The target surface covered by this nanobody is mostly helical, with a short stretch of loop, and mixes aromatic and aliphatic side chains with charged ones. It belongs to a DUF722 domain-containing protein.

Target sequence: MSKRLRQAHYKLIEDELRYYHSTKKEMLEKRANIVMGSMHQEFRDENQGGSSSGQISNEVEQRVMLLQMDREIQRMSNTVRAIDTVLSTLSDEDKQLVHFRYWDRSRPTWTWIACKLNISESTAKRKRKEIIYKIAERLGY

Starting nanobody: EVQLVESGGGVVQPGGSLRLSCVASRILVRDYDMAWYRQTPGNQRDWLATIYSTGSTAYADSVKGRFTVSRDNAKNTVYLQMNSLRPEDTALYYCRDYVLDYWGQGTLVTVSS

Modelled complex:
Amino acid sequence: MSKRLRQAHYKLIEDELRYYHSTKKEMLEKRANIVMGSMHQEFRDENQGGSSSGQISNEVEQRVMLLQMDREIQRMSNTVRAIDTVLSTLSDEDKQLVHFRYWDRSRPTWTWIACKLNISESTAKRKRKEIIYKIAERLGY
Amino acid sequence: EVQLVESGGGVVQPGGSLRLSCVASRILVRDYDMAWYRQTPGNQRDWLATIYSTGSTAYADSVKGRFTVSRDNAKNTVYLQMNSLRPEDTALYYCRDYVLDYWGQGTLVTVSS
């Protein structure tokens, strides 16, 4: 028996699907900023040979910043990973449904999507709900 | 600037095959979801196939079983293998990066006798 999902969580997951590619972009950018910062810090330490006036007072602030960025990346990564896992289990029809519903810039109607997939509109909406519930389960809702 | 360059288009007879290539610059194709689209005059671009960064793939019904999307990370290239080509496959074919929303210039495929 499927666990009923609260409406607020259902809408949240739909938003995460809609913004899935934007989230991946933000993750890549934030991860690149952390790597550049770490490489820059390591390079500076090697070249300076331990010379570090004022460096100790900035290390705590820099570590707090990196931990906050890491936690943000972790949250985004968990969401993206959950979606990726569910996508990998979907039939080709359900993958097409997700693409047309959430990632097609033409923003097709349910009627168009159902026609394109040769299924009823109610079947298409039921399949969407099942996909949302699979993602919710991966995220612990 | 990210640049996507399609190639491999040409003229082919019905039933023939072509392999399209999309070479990317300034991004690694392994990190991005990449897709193929096609467009005929007067129509919107039609989605054909996607290869996700995970390696998973998705296809539109119109090309499923005939077209295969793949990638070669060492060459930073995404491919579209097109088999059993039909006259209705005649179109300008585009590569797209979903994450940064870049498009290539397109490569023309003509299927005619």

All structures and binding effects here were computed, not measured. Numbering runs sequentially along each chain rather than by an antibody scheme. Every mutation was made in the binder, on the best version so far, called the working design. The starting nanobody could not be placed reliably on the target.

## Design 1: Y98V

Introducing Y98V into CDR3 increased predicted affinity. The binder now took up a defined position, with V98 resting against the target's H21. A compact side chain may fit there more easily than tyrosine. This became the working design.

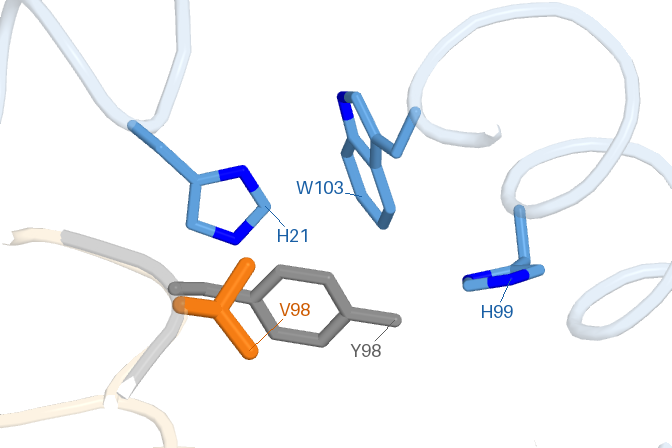
Y98V near target H21, H99 and W103, with the old side chain gray, the new one orange and target residues blue. These views use one predicted model apiece and draw its polar contacts as dashes; a bond that most other predictions lack is treated as absent in the text.

## Design 2: V99L

Applied to the working design, V99L strongly disfavored predicted binding. The binder's V99, in CDR3, had nestled against the target's K24 and K25, whose long hydrocarbon stems offer a nonpolar surface. With leucine, no reliable pose emerged, suggesting that even one extra carbon fits poorly. Valine stayed.

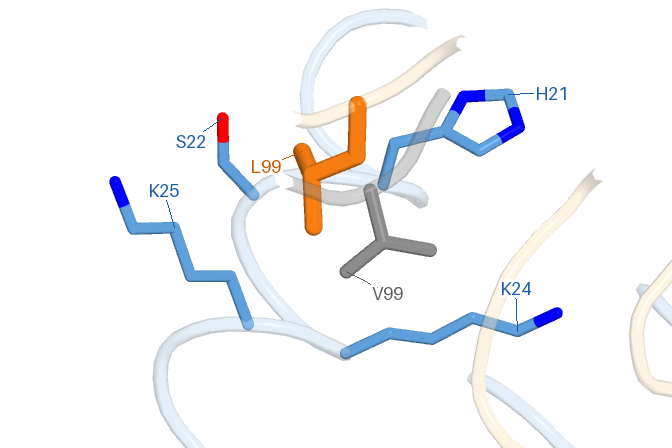
V99L near target H21, S22, K24 and K25.

## Design 3: V99F

With V99F, the binder was predicted to bind far more loosely. Valine's contact with the target's K24 and K25 gave way to an uncertain placement. A rigid ring probably needs more room than these lysines leave, and the mutation was dropped.

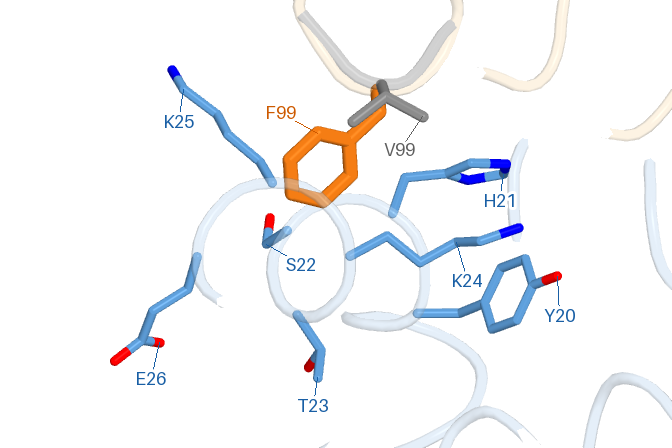
V99F laid onto the earlier pose, near target Y20, H21, K24 and K25.

## Design 4: T57L

Introducing T57L into CDR2 raised predicted affinity. Both threonine and leucine hydrogen-bonded to the target's K95 through the backbone, so the contacts do not explain the gain. L57 joined V98 in the working design.

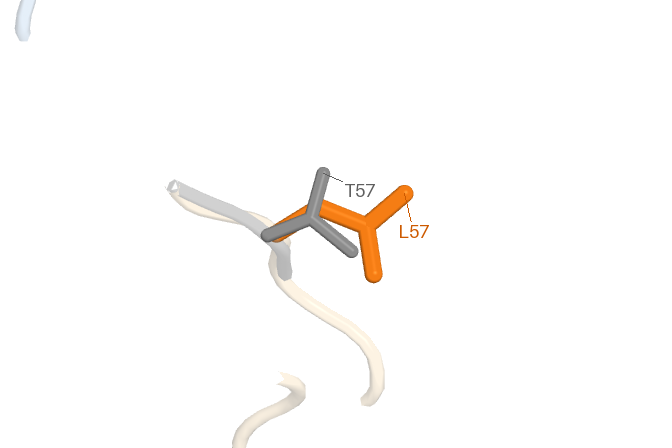
T57L, with no target residue close enough to be drawn.

## Design 5: V99F

Applied with L57 now present, V99F strongly disfavored modelled binding. Replacing the valine beside the target's K24 and K25 again left the pose unresolved. The gain in CDR2 had not made room for phenylalanine in CDR3, so V99 remained.

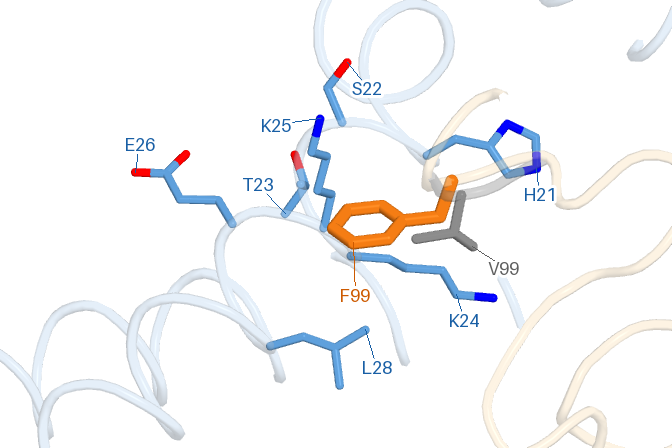
V99F laid onto the earlier pose, near target H21, K24, K25 and L28.

## Design 6: S56V+A58E

With S56V+A58E in CDR2, the binder was expected to bind much more weakly. S56 had grazed the target's S88 and K95, while A58 lay against K95. Glutamate might in principle pair with that lysine, but no dependable complex was found. Both mutations added bulk, and either could be responsible. Neither was kept.

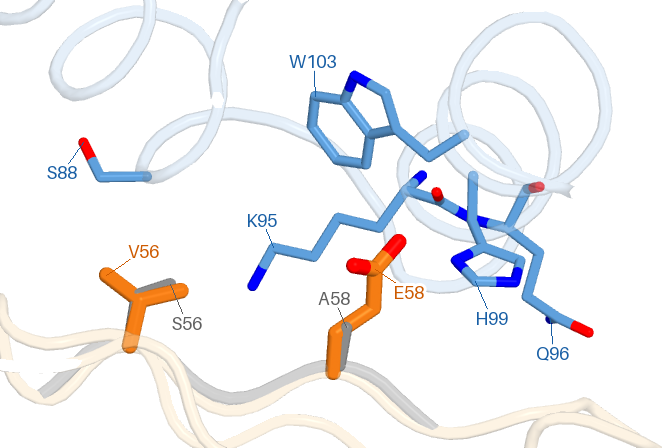
S56V+A58E laid onto the earlier pose, near target S88, K95, Q96, H99 and W103.

## Design 7: Y52G

Introducing Y52G sharply decreased predicted affinity. This CDR2 tyrosine had leaned on the target's L87 and W103, a natural hydrophobic seat for an aromatic ring. Glycine removed the ring and probably loosened the loop, and the binder lost its defined position. Y52 was retained.

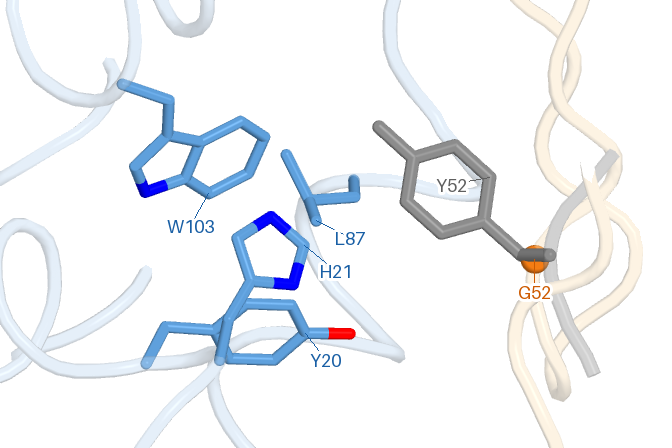
Y52G near target Y20, H21, L87 and W103.

## Design 8: A58Y

Applied to the working design, A58Y weighed heavily against predicted binding. Alanine's methyl group had fitted against the target's K95, whereas the tyrosine variant could not be placed with certainty. Together with the earlier pair containing A58E, this suggested a tight space. Alanine stayed.

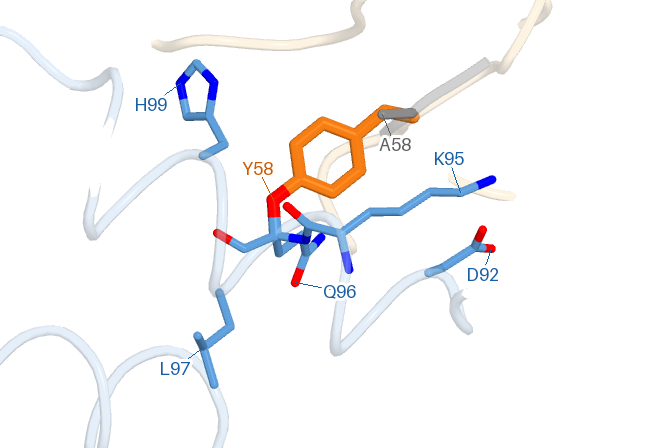
A58Y near target D92, K95, Q96, L97 and H99.

## Design 9: V99E

With V99E, modelled binding became far looser. An acid next to the target's K24 and K25 looks attractive, yet valine's contacts were exchanged for an unresolved pose and the mutation was discarded. Leucine, phenylalanine and glutamate all reach farther than valine and lack its branch beside the backbone, so shape probably mattered more than charge.

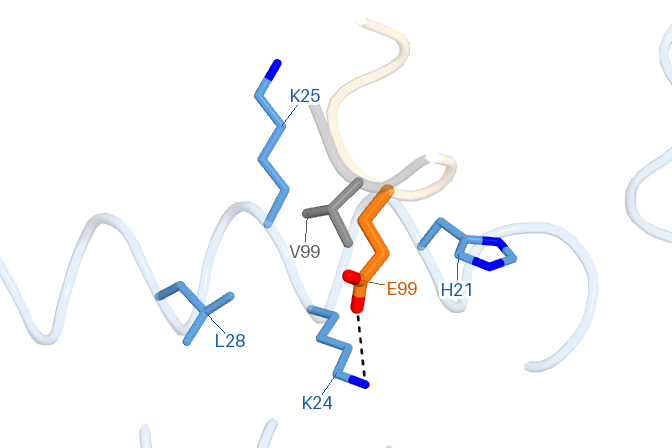
V99E near target H21, K24, K25 and L28.

## Design 10: Y52F+L57F

Introducing Y52F+L57F lowered predicted affinity. The binder's F52 still met the target's W103 but lost tyrosine's contact with L87, while F57 preserved the backbone hydrogen bond to target K95. The missing L87 contact is a plausible cause, although the two CDR2 mutations were not separated. Both were dropped.

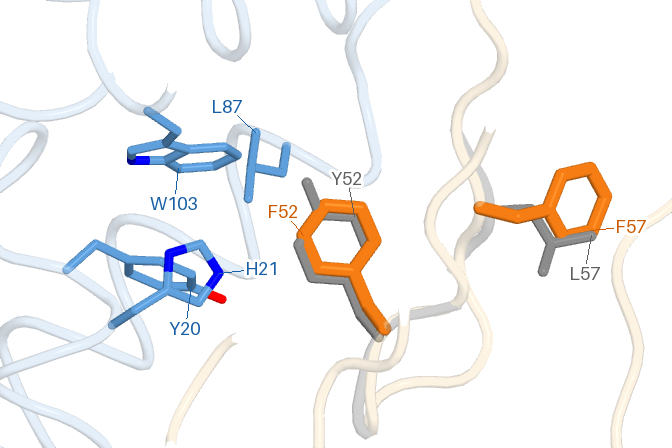
Y52F+L57F with target Y20, H21, L87 and W103.

## Design 11: S56G

Applied alone, S56G strongly disfavored computed binding. Serine had only brushed the target's S88 and K95, yet glycine left the binder without a settled placement. Such light contacts hardly explain the loss. Serine may help shape CDR2, with glycine too flexible and the earlier valine possibly too bulky. S56 stayed.

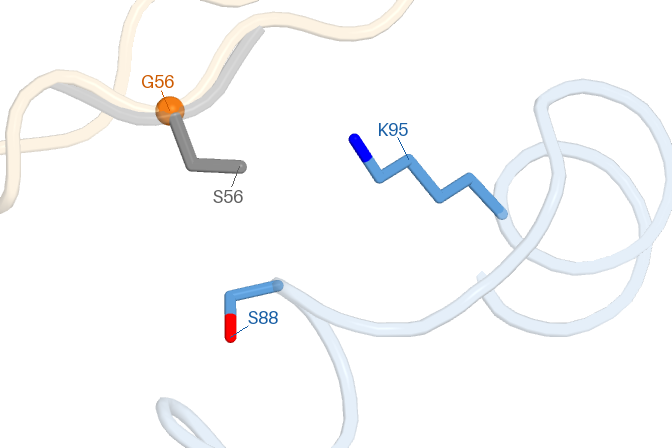
S56G laid onto the earlier pose, near target S88 and K95.

## Design 12: Y59M

With Y59M in CDR2, the binder was predicted to bind more tightly. Tyrosine and methionine each made only glancing contact with the target's Q96, leaving no clear explanation at the interface. M59 was carried forward alongside L57 and V98.

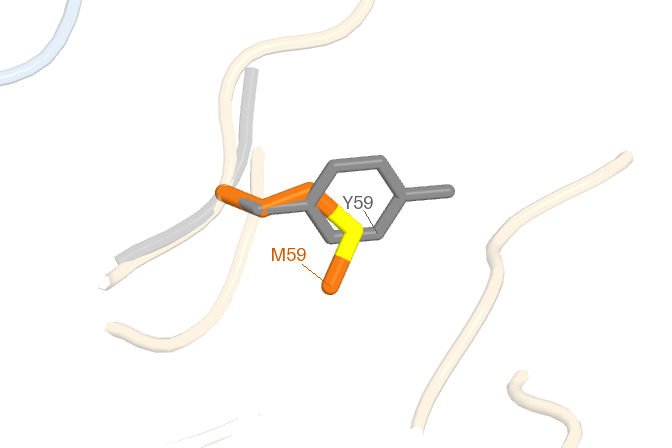
Y59M, with no target residue close enough to be drawn.

## Design 13: D33R

Introducing D33R into CDR1 greatly reduced predicted affinity. Aspartate had touched and hydrogen-bonded to the target's H21 and formed a salt bridge with its K24. Arginine gave no trustworthy pose, probably because it brought a long, positive side chain toward that lysine. It was not kept.

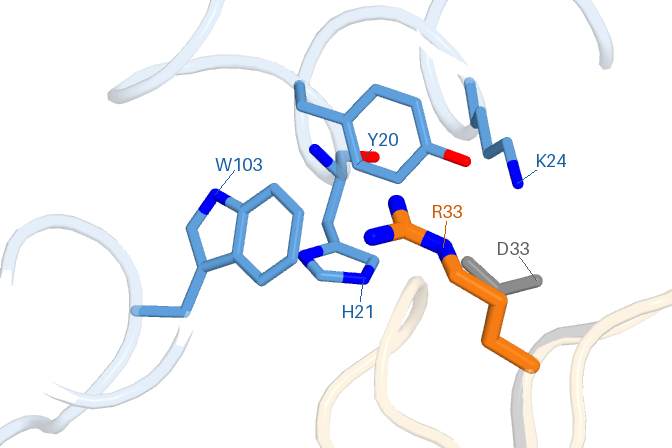
D33R laid onto the earlier pose, near target Y20, H21, K24 and W103.

## Design 14: V98H

Applied to the working design, V98H disfavored predicted binding. Histidine lay against the target's H21 just as valine had, so no lost contact accounted for the decline. Like the original tyrosine, its ring may have been an awkward fit. The working design was unchanged.

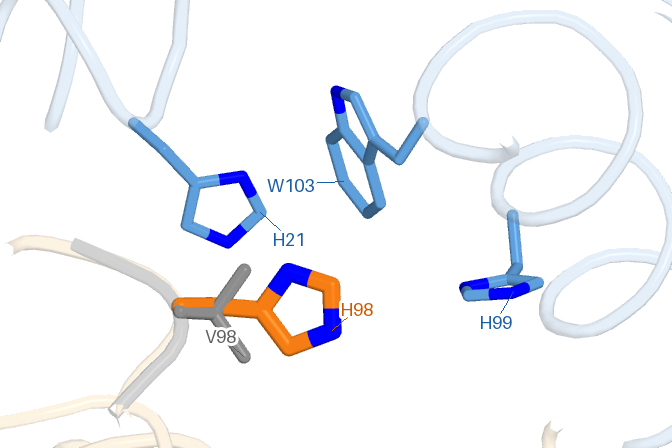
V98H near target H21, H99 and W103.

## Design 15: T54D

With T54D, the binder was expected to hold the target far more loosely. The CDR2 threonine had sat against the target's D84, and aspartate left the placement uncertain. Repulsion between two neighboring acids is the likely reason. T54 remained.

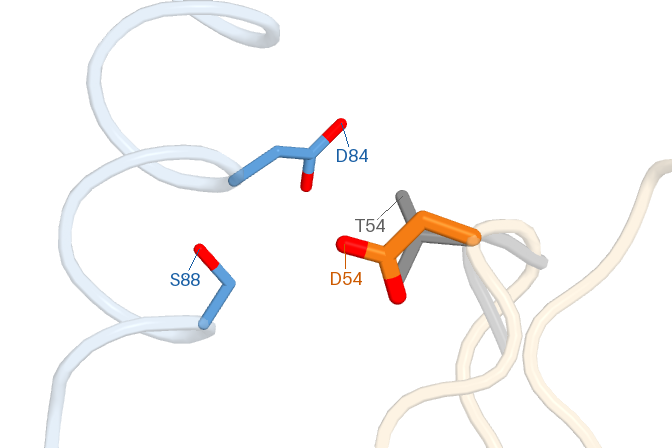
T54D near target D84 and S88.

## Design 16: D33N+V98E

Introducing D33N+V98E increased predicted affinity. Position 33 gave up its salt bridge, but asparagine hydrogen-bonded to the target's Y20, H21 and K24. E98 maintained the contact with H21, and the binder's S53 gained a hydrogen bond to K24.

An amide can both donate and accept hydrogen bonds, which may suit this polar cluster better than aspartate. Neither mutation was tested alone, so the credit belongs to the pair, and both entered the working design.

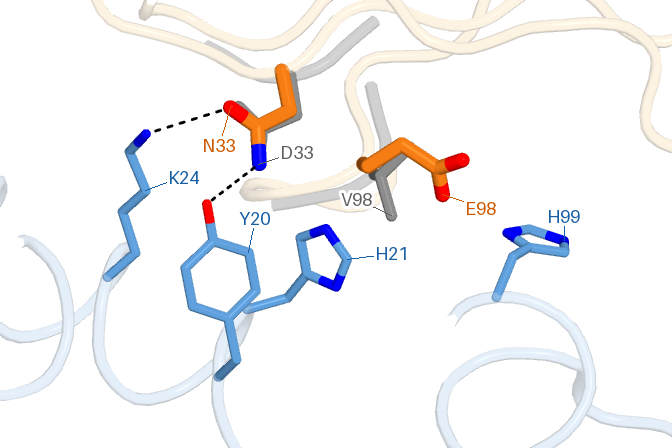
D33N+V98E near target Y20, H21, K24 and H99.

## Design 17: M59Y+E98F

Applied together, M59Y+E98F strongly disfavored predicted binding. M59 had skimmed the target's Q96 and E98 had rested on its H21, but the double mutant could not be positioned reliably. Earlier designs had held a pose with Y59, so suspicion falls on another ring at position 98, though its effect was not isolated. Neither mutation was kept.

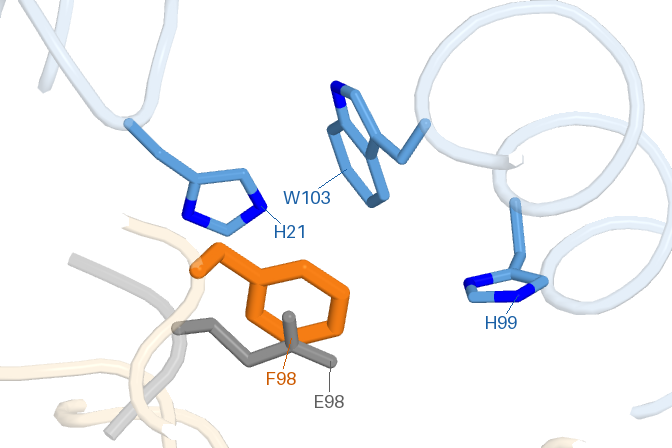
E98F near target H21, H99 and W103.

## What this target wants

The best design overall was design 16, carrying D33N+T57L+Y59M+Y98E relative to the start. It had a confidently modelled interface and far better predicted binding than the starting nanobody.

Final nanobody: EVQLVESGGGVVQPGGSLRLSCVASRILVRDYNMAWYRQTPGNQRDWLATIYSTGSLAMADSVKGRFTVSRDNAKNTVYLQMNSLRPEDTALYYCRDEVLDYWGQGTLVTVSS

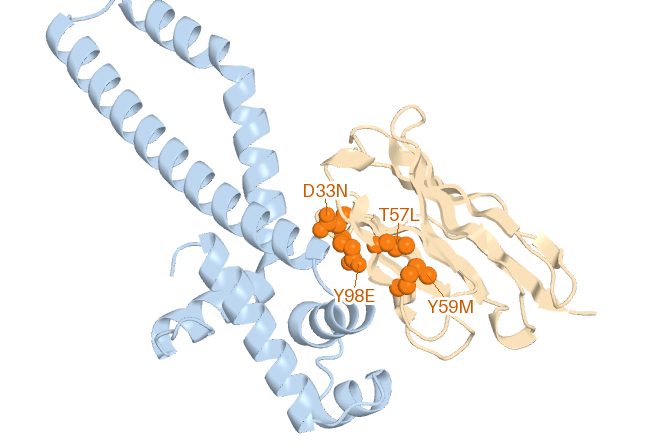
The final complex, with the target pale blue, the binder pale orange and side chains that differ from the start as orange spheres.

Around the target's Y20, H21, K24 and K25, the predictions favor compact hydrogen-bonding groups at binder positions 33 and 53, and valine at 99. Position 98 did best without a ring, with valine or, alongside N33, glutamate.

In CDR2, they favor tyrosine at 52 against target L87 and W103, and neutral threonine at 54 beside target D84. Near target K95, they favor small residues: serine at 56, which hydrogen-bonded to it in the final model, and alanine at 58. L57 and M59 were also preferred, for reasons the contacts left open.

Other modelled contacts were never tested by mutation. The binder's framework W47 lay against target Q96, H99 and F100, its D61 hydrogen-bonded to Q96, and its Y32 and L100 met L28 and K25, respectively. Binder K64 and D101 formed salt bridges with target D92 and R105, although binder R96 brought a like charge close to R105.

The predictions argue against longer side chains at 99, rings at 58 or 98, glycine at 52 or 56, arginine at 33 and aspartate at 54. On this surface they favor a close fit and well-placed hydrogen bonds, and an opposite charge nearby is no guarantee of a gain.